# Shaping a nanobody against ribosome-binding factor A

The site on ribosome-binding factor A from Clostridium perfringens mixes nonpolar and charged side chains across helices, strands and loops. A binder must therefore shield greasy surface from water without leaving a buried charge unpartnered. The structures and binding effects described here, however plausible, are computed rather than measured.

Target sequence: MANFRGKRINEEVRKEVSDIIRNQIKDPRLTAMVSVTQVEVTKDLRYAKVFVSLFAKNDEEKEESLKALKSSAGFIRREVGNRVKLRSTPEILFEEDNSIDNAMYIESLLNKIKEK

Starting nanobody: AVQLQASGGGFVQPGGSLRLSCAASGFTDRPSLTGWFRQAPGKEREFVSAISESGGSTYYADSVKGRFTISRDNSKNTVYLQMNSLRAEDTATYYCARIDLGYDGDGMIEIVEVVWGQGTQVTVSS

Backbone model:
Amino acid sequence: MANFRGKRINEEVRKEVSDIIRNQIKDPRLTAMVSVTQVEVTKDLRYAKVFVSLFAKNDEEKEESLKALKSSAGFIRREVGNRVKLRSTPEILFEEDNSIDNAMYIESLLNKIKEK
Amino acid sequence: AVQLQASGGGFVQPGGSLRLSCAASGFTDRPSLTGWFRQAPGKEREFVSAISESGGSTYYADSVKGRFTISRDNSKNTVYLQMNSLRAEDTATYYCARIDLGYDGDGMIEIVEVVWGQGTQVTVSS
């Protein structure tokens, strides 16, 4: 179980990676919507496992978007190093988050729409 | 500008079927869903069903699962709602909508705009 410092680091990296993906990745293959659902930074700071959920029109868009994210890992690592003050900047490893039901999340949003 | 035209409403007996159509015109550059909502007199408008632009993702309210099927024909830019096993409780004005998706401040998906079409009346009564 992560301690409070570990949880704070994970959340700080999650927020910065989310912003970088949203605002700074220029790879034209990245066309799916990407949510960073969780980040796990190893205790030795060598790796940050970045769990992503992708909303895409089809499986092809999802696969191409995931390729774009993975190819951007070096750029994302550099940006994290500039934004998050850690002793060393972890390598970024992307994993698709299959533990979250995207359909249920989207349904929850749709159920909140009333009129206007 | 995107415009939506719903049609196919009518009067039907319980257990009957209707098919609603939502024809869209215009173009969008944002990820979106096309959905059906309904509003009975004196009640709030509620979600019924939605479908992704490609048709690969579909969503249903619990109350209509197994009875309603959403589909689309992209050559006609039209979304359909097949309504089977209709009940009195399904009586409502049905609206189609384009639901545009974006990100909130935490980077999670949120709904950023809903564009409503005009409603079509569905009445289920003996």

Numbering is sequential along each chain, not by an antibody scheme. Every replacement is in the binder, whose three variable loops are CDR1, CDR2 and CDR3.

Round 1. I111W enlarges a CDR3 residue lying against the target's Leu109, Leu110 and Ile113. Predicted affinity is about that of the starting design, which is kept. Trp111 reaches target Leu109 and Ile113 but not Leu110, so extra bulk seems to fit without adding anything.

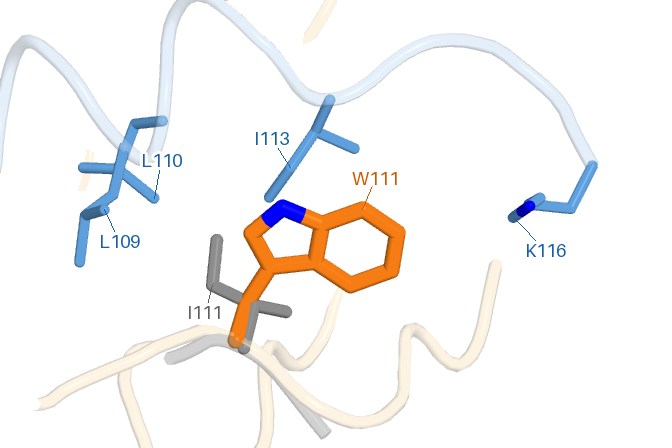
I111W, with the old side chain gray, the new one orange, and target Leu109, Leu110, Ile113 and Lys116 blue. Only one of the repeated predictions is pictured each time, with dashes for its possible hydrogen bonds; a bond that most other predictions lack is treated as absent in the text.

Round 2. L101D and I111E put acids in CDR3, where Leu101 touches target Met33 and Phe55, and Ile111 touches target Leu109, Leu110 and Ile113. The pair badly hurts predicted binding. No reliable pose emerges. Burying charge against nonpolar surface is probably costly, though neither replacement can be blamed alone.

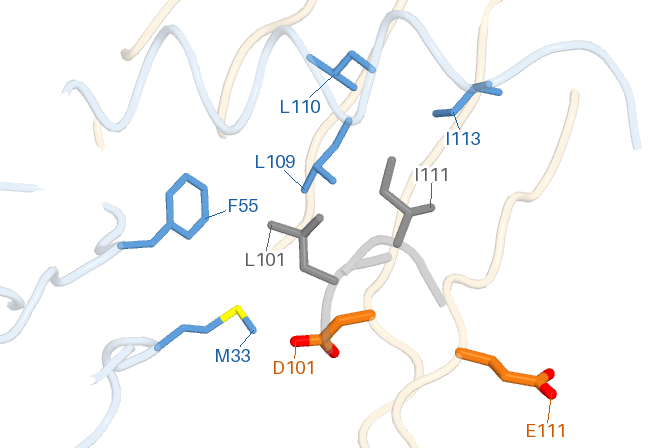
L101D and I111E, overlaid on the earlier pose, with target Met33, Phe55, Leu109, Leu110 and Ile113.

Round 3. V114A trims a CDR3 side chain resting on target Ile113. The binder is predicted to hold about as tightly. Ala114 makes no lasting contact, suggesting that this position contributes little.

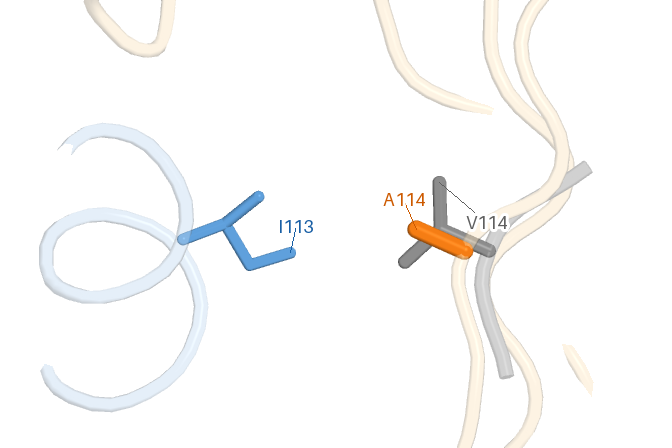
V114A beside target Ile113.

Round 4. G102W replaces a CDR3 glycine that grazes target Met33. Relative to the best design so far, it makes a poorer predicted binder. The variant cannot be placed with confidence, so crowding or lost loop flexibility is only a guess.

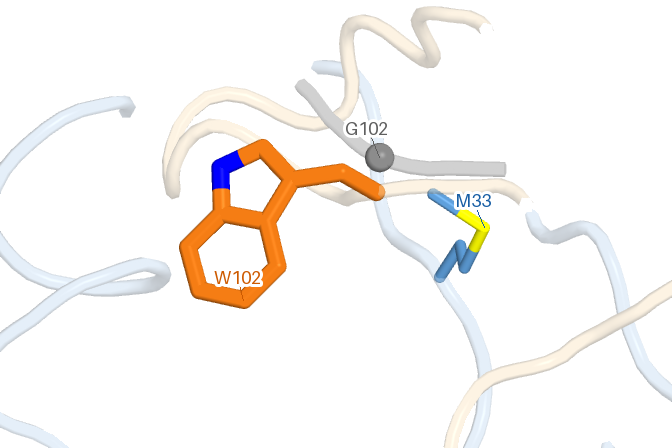
G102W, overlaid on the earlier pose, with target Met33.

Round 5. S54R changes a CDR2 serine that touches target Lys57 and hydrogen-bonds to its backbone. Computed affinity is essentially retained. Arg54 keeps the contact without the bond, while binder Glu44 and Glu53 gain salt bridges to target Lys114 and Lys57, respectively. Gains and losses may cancel.

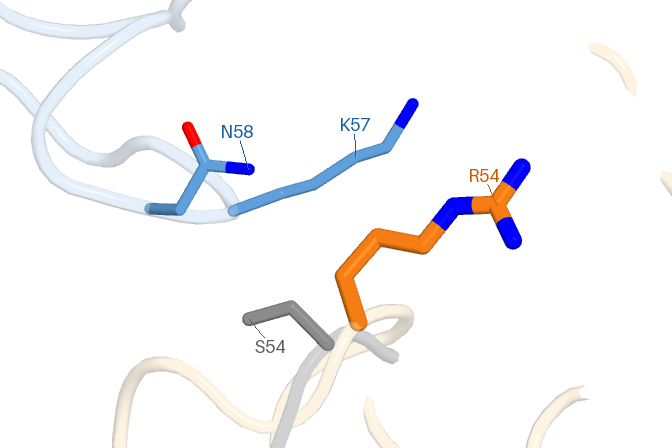
S54R near target Lys57 and Asn58.

Round 6. Y59F removes the hydroxyl from a CDR2 ring lying on target Ala103, Ile106 and Leu110. This neither helps nor hurts predicted binding appreciably. Phe59 keeps those neighbours and adds target Phe55 and Glu107, so the hydroxyl looks dispensable.

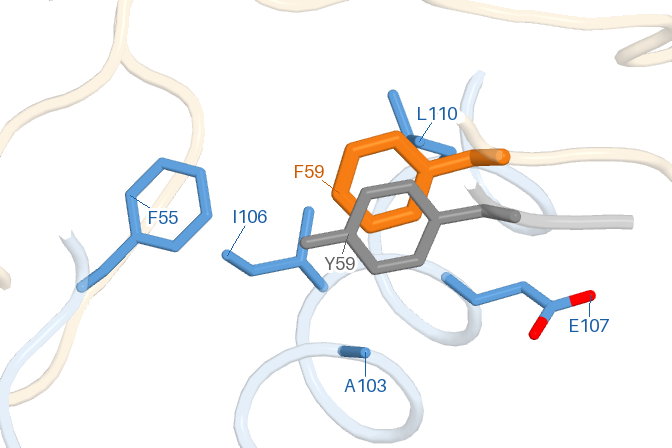
Y59F among target Phe55, Ala103, Ile106, Glu107 and Leu110.

Round 7. G107V and I111A both alter CDR3. Gly107 brushes target Arg22, Val34 and Ser35, while Ile111 covers target Leu109, Leu110 and Ile113. With both replacements, the binder is expected to bind less tightly. Val107 meets target Ser18 and Arg22, Ala111 keeps only Ile113, and binder Asp106 loses its backbone hydrogen bond to target Arg14. Thinner packing or a shifted loop could be responsible.

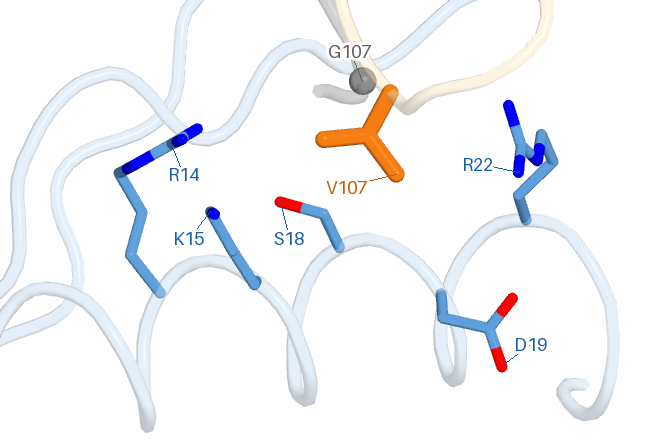
G107V near target Arg14, Ser18 and Arg22.

Round 8. G56Y replaces a CDR2 glycine that skims target Lys57. Alongside it, Y103V removes a CDR3 ring that touches target Arg22, Met33 and Val34 and hydrogen-bonds to the Val34 backbone. The pair makes a better predicted binder, and both are carried forward. Tyr56 hydrogen-bonds to target Asp59 and lies against it and Lys62. Val103 keeps only Met33, and the backbone of binder Gly105 now bonds to target Arg22. This round alone cannot divide the credit.

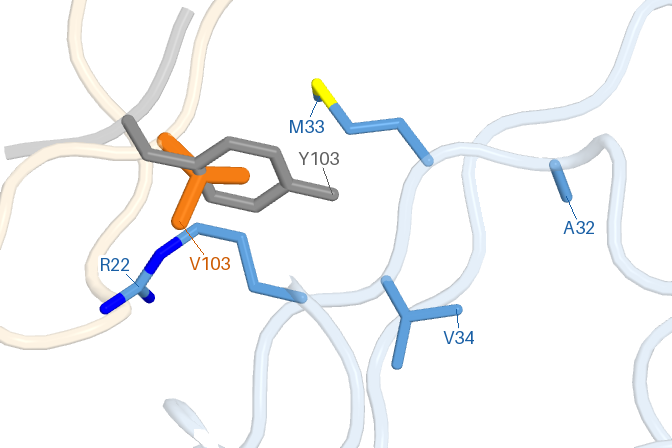
Y103V beside target Arg22, Met33 and Val34.

Round 9. Y59V shrinks the ring now resting on target Ile106, Glu107 and Leu110, and G102V enlarges the glycine near target Met33. Predicted affinity falls below that of the best design so far. Val59 loses Ile106, Val102 still only grazes Met33, and binder Lys65 loses its salt bridge to target Glu107. Either the missing ring or the missing glycine may matter.

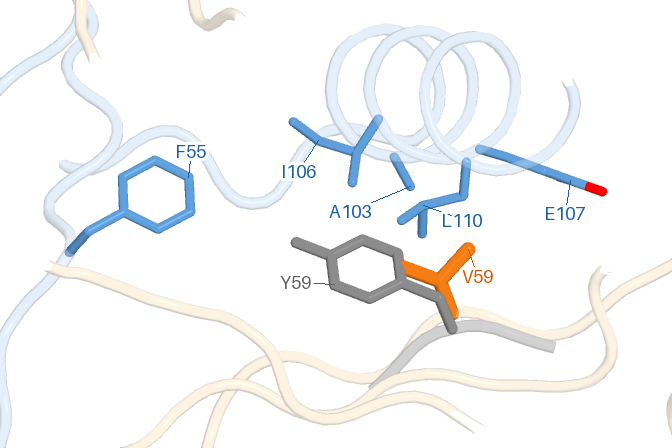
Y59V facing target Ile106, Glu107 and Leu110.

Round 10. L101N makes the residue on target Met33 and Phe55 polar, while G105R replaces the CDR3 glycine bonded to target Arg22. Together they severely hurt computed binding. No dependable pose is available. As in round 2, losing the nonpolar Leu101 is a plausible cause, but it is not tested alone.

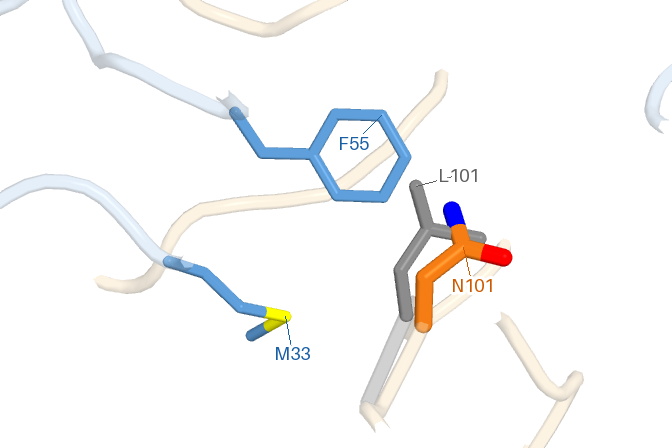
L101N with target Met33 and Phe55.

Round 11. G105P stiffens the loop where its backbone bonds to target Arg22. The modelled binder holds about as tightly. Pro105 only brushes Arg22, which suggests that the hydrogen bond is not essential.

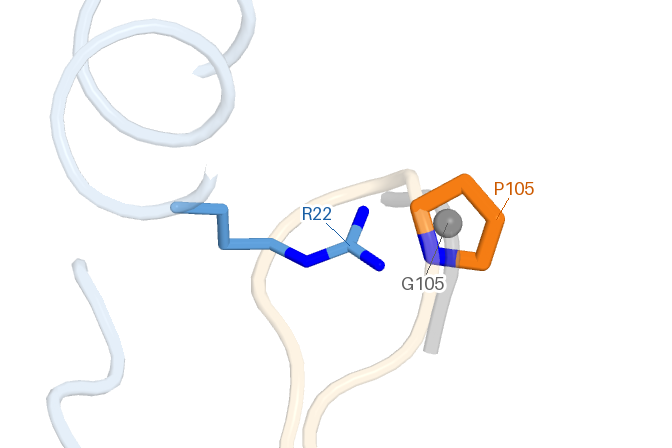
G105P beside target Arg22.

Round 12. I109P changes a CDR3 residue nestled among target Ser35, Phe55, Ile106 and Leu109, with a backbone hydrogen bond to target Tyr105. It makes a far poorer predicted binder. Pro109 keeps the bond and most neighbours but loses target Leu109, and binder Leu101 leaves target Met33. These changes hardly explain so large a drop; proline may strain the loop.

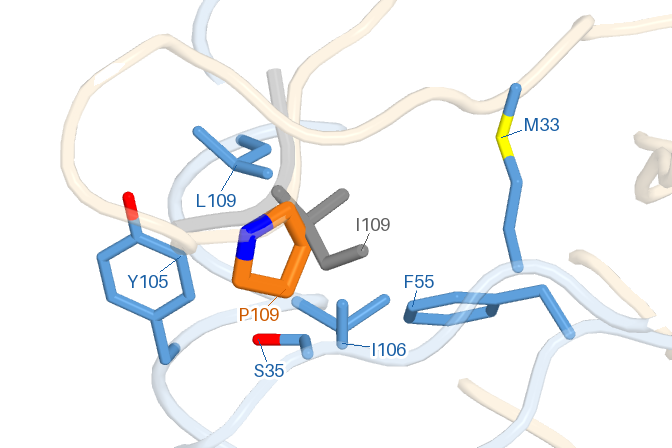
I109P among target Ser35, Phe55, Tyr105, Ile106 and Leu109.

Round 13. V103Y restores tyrosine where valine touches target Met33. Predicted affinity diminishes. Tyr103 regains its original contacts, but binder Gly105 and Gly107 lose backbone bonds to target Arg22 and Ser35, respectively. This reversal isolates a benefit of Val103, which perhaps lets the neighbouring backbone settle onto the target.

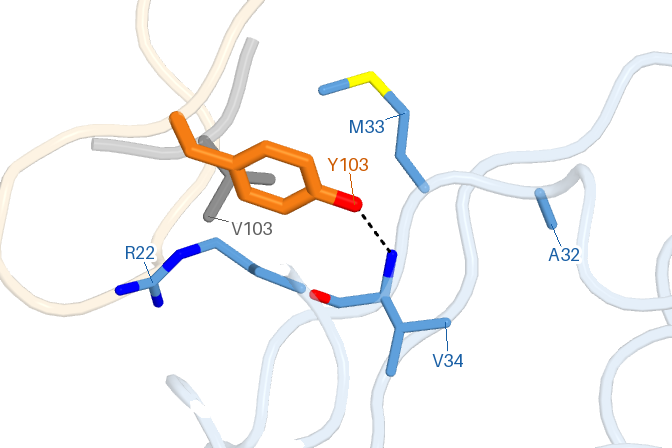
V103Y beside target Arg22, Met33 and Val34.

Round 14. S54R and Y56G alter CDR2, where Ser54 touches target Asn58, and Tyr56 engages target Asp59 and Lys62. Together they leave predicted binding about level. Gly56 has no stable contact, but Arg54 spreads over target Ala56, Lys57, Asn58 and Lys62 and forms a salt bridge with Asp59. It may compensate for the tyrosine, despite the like charge of Lys62.

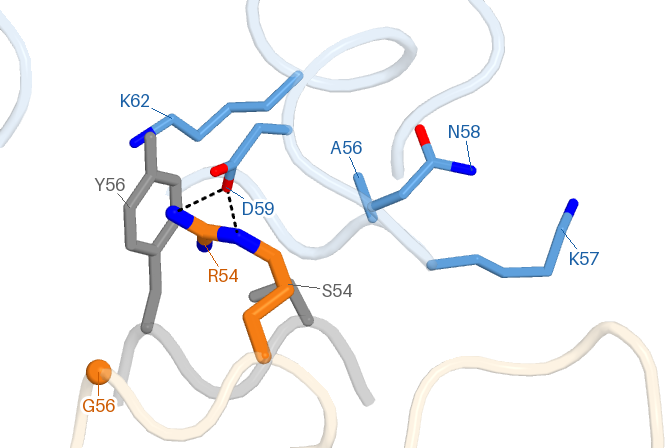
S54R and Y56G near target Lys57, Asn58, Asp59 and Lys62.

Round 15. L33W enlarges a CDR1 residue touching target Leu110. The binder is predicted to bind less tightly. Trp33 adds target Phe55 and Ile106, but binder Ile99 loses target Leu110 and binder Ile109 loses target Ile106. The large ring seems to displace its neighbours.

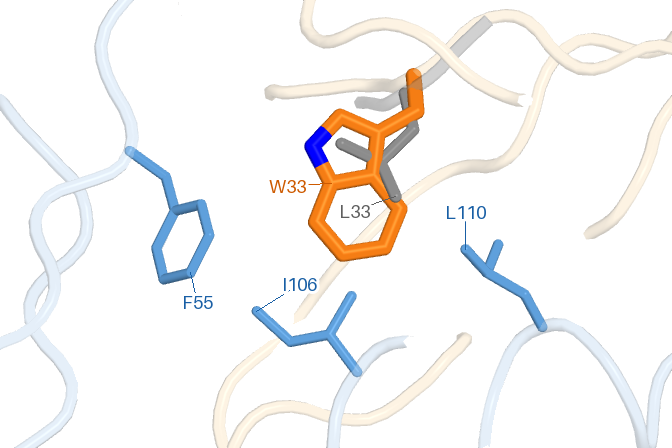
L33W against target Phe55, Ile106 and Leu110.

Round 16. P31I replaces a CDR1 proline resting on target Met33. It makes a better predicted binder and is carried forward. Ile31 keeps Met33 and adds target Phe55, Ala56 and Lys57. That lysine also gains hydrogen bonds to the backbone of binder Thr28 and Arg30, and a salt bridge with binder Glu53. Wider packing and a freer backbone may both contribute.

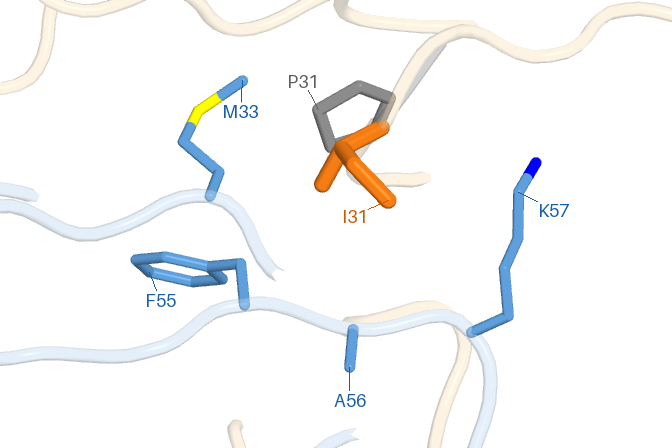
P31I with target Met33, Phe55, Ala56 and Lys57.

Round 17. Y56E puts an acid in place of the tyrosine that touches and hydrogen-bonds to target Asp59. Predicted affinity improves, and the replacement is kept. Glu56 forms a salt bridge with target Lys62, which apparently outweighs repulsion from nearby Asp59.

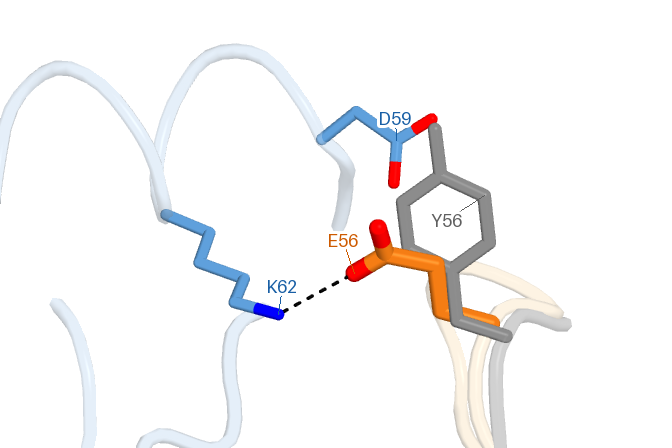
Y56E near target Asp59 and Lys62.

Round 18. I99L moves the branch point of a CDR3 side chain lying on target Leu110 and Ile113. It has little effect on computed binding, so Ile99 stays. Leu99 merely skims both residues, while binder Ala50 gains contact with Leu110, possibly offsetting the loss.

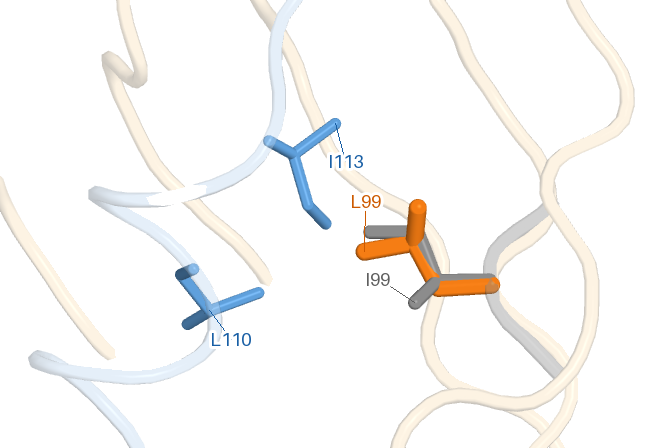
I99L beside target Leu110 and Ile113.

The overall best design comes from round 17. It carries P31I, G56E and Y103V, has a confidently modelled interface, and is predicted to bind far better than the start.

Final sequence: AVQLQASGGGFVQPGGSLRLSCAASGFTDRISLTGWFRQAPGKEREFVSAISESGESTYYADSVKGRFTISRDNSKNTVYLQMNSLRAEDTATYYCARIDLGVDGDGMIEIVEVVWGQGTQVTVSS

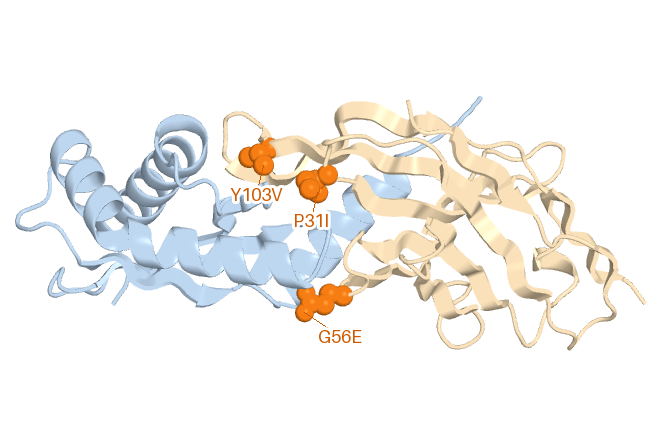
The final complex, with the target pale blue, the binder pale orange and the changed side chains as orange spheres.

The predictions favor nonpolar cover for two target patches. Binder Ile31, Leu101 and Ile109 cover target Met33 and Phe55. Binder Leu33, Tyr59, Ile99 and Ile111, with framework aromatics, cover the target stretch from Ile106 to Ile113. Among binder positions, 31 prefers isoleucine to proline, 103 prefers valine to tyrosine, and 59 accepts either tyrosine or phenylalanine.

Around these patches, the predictions favor complementary charge, most clearly binder Glu56 opposite target Lys62. They disfavor tryptophan at binder positions 33 and 102 and, strongly, proline at 109. Polar side chains at 101 and an acid or alanine at 111 also look risky, though that evidence comes only from paired replacements.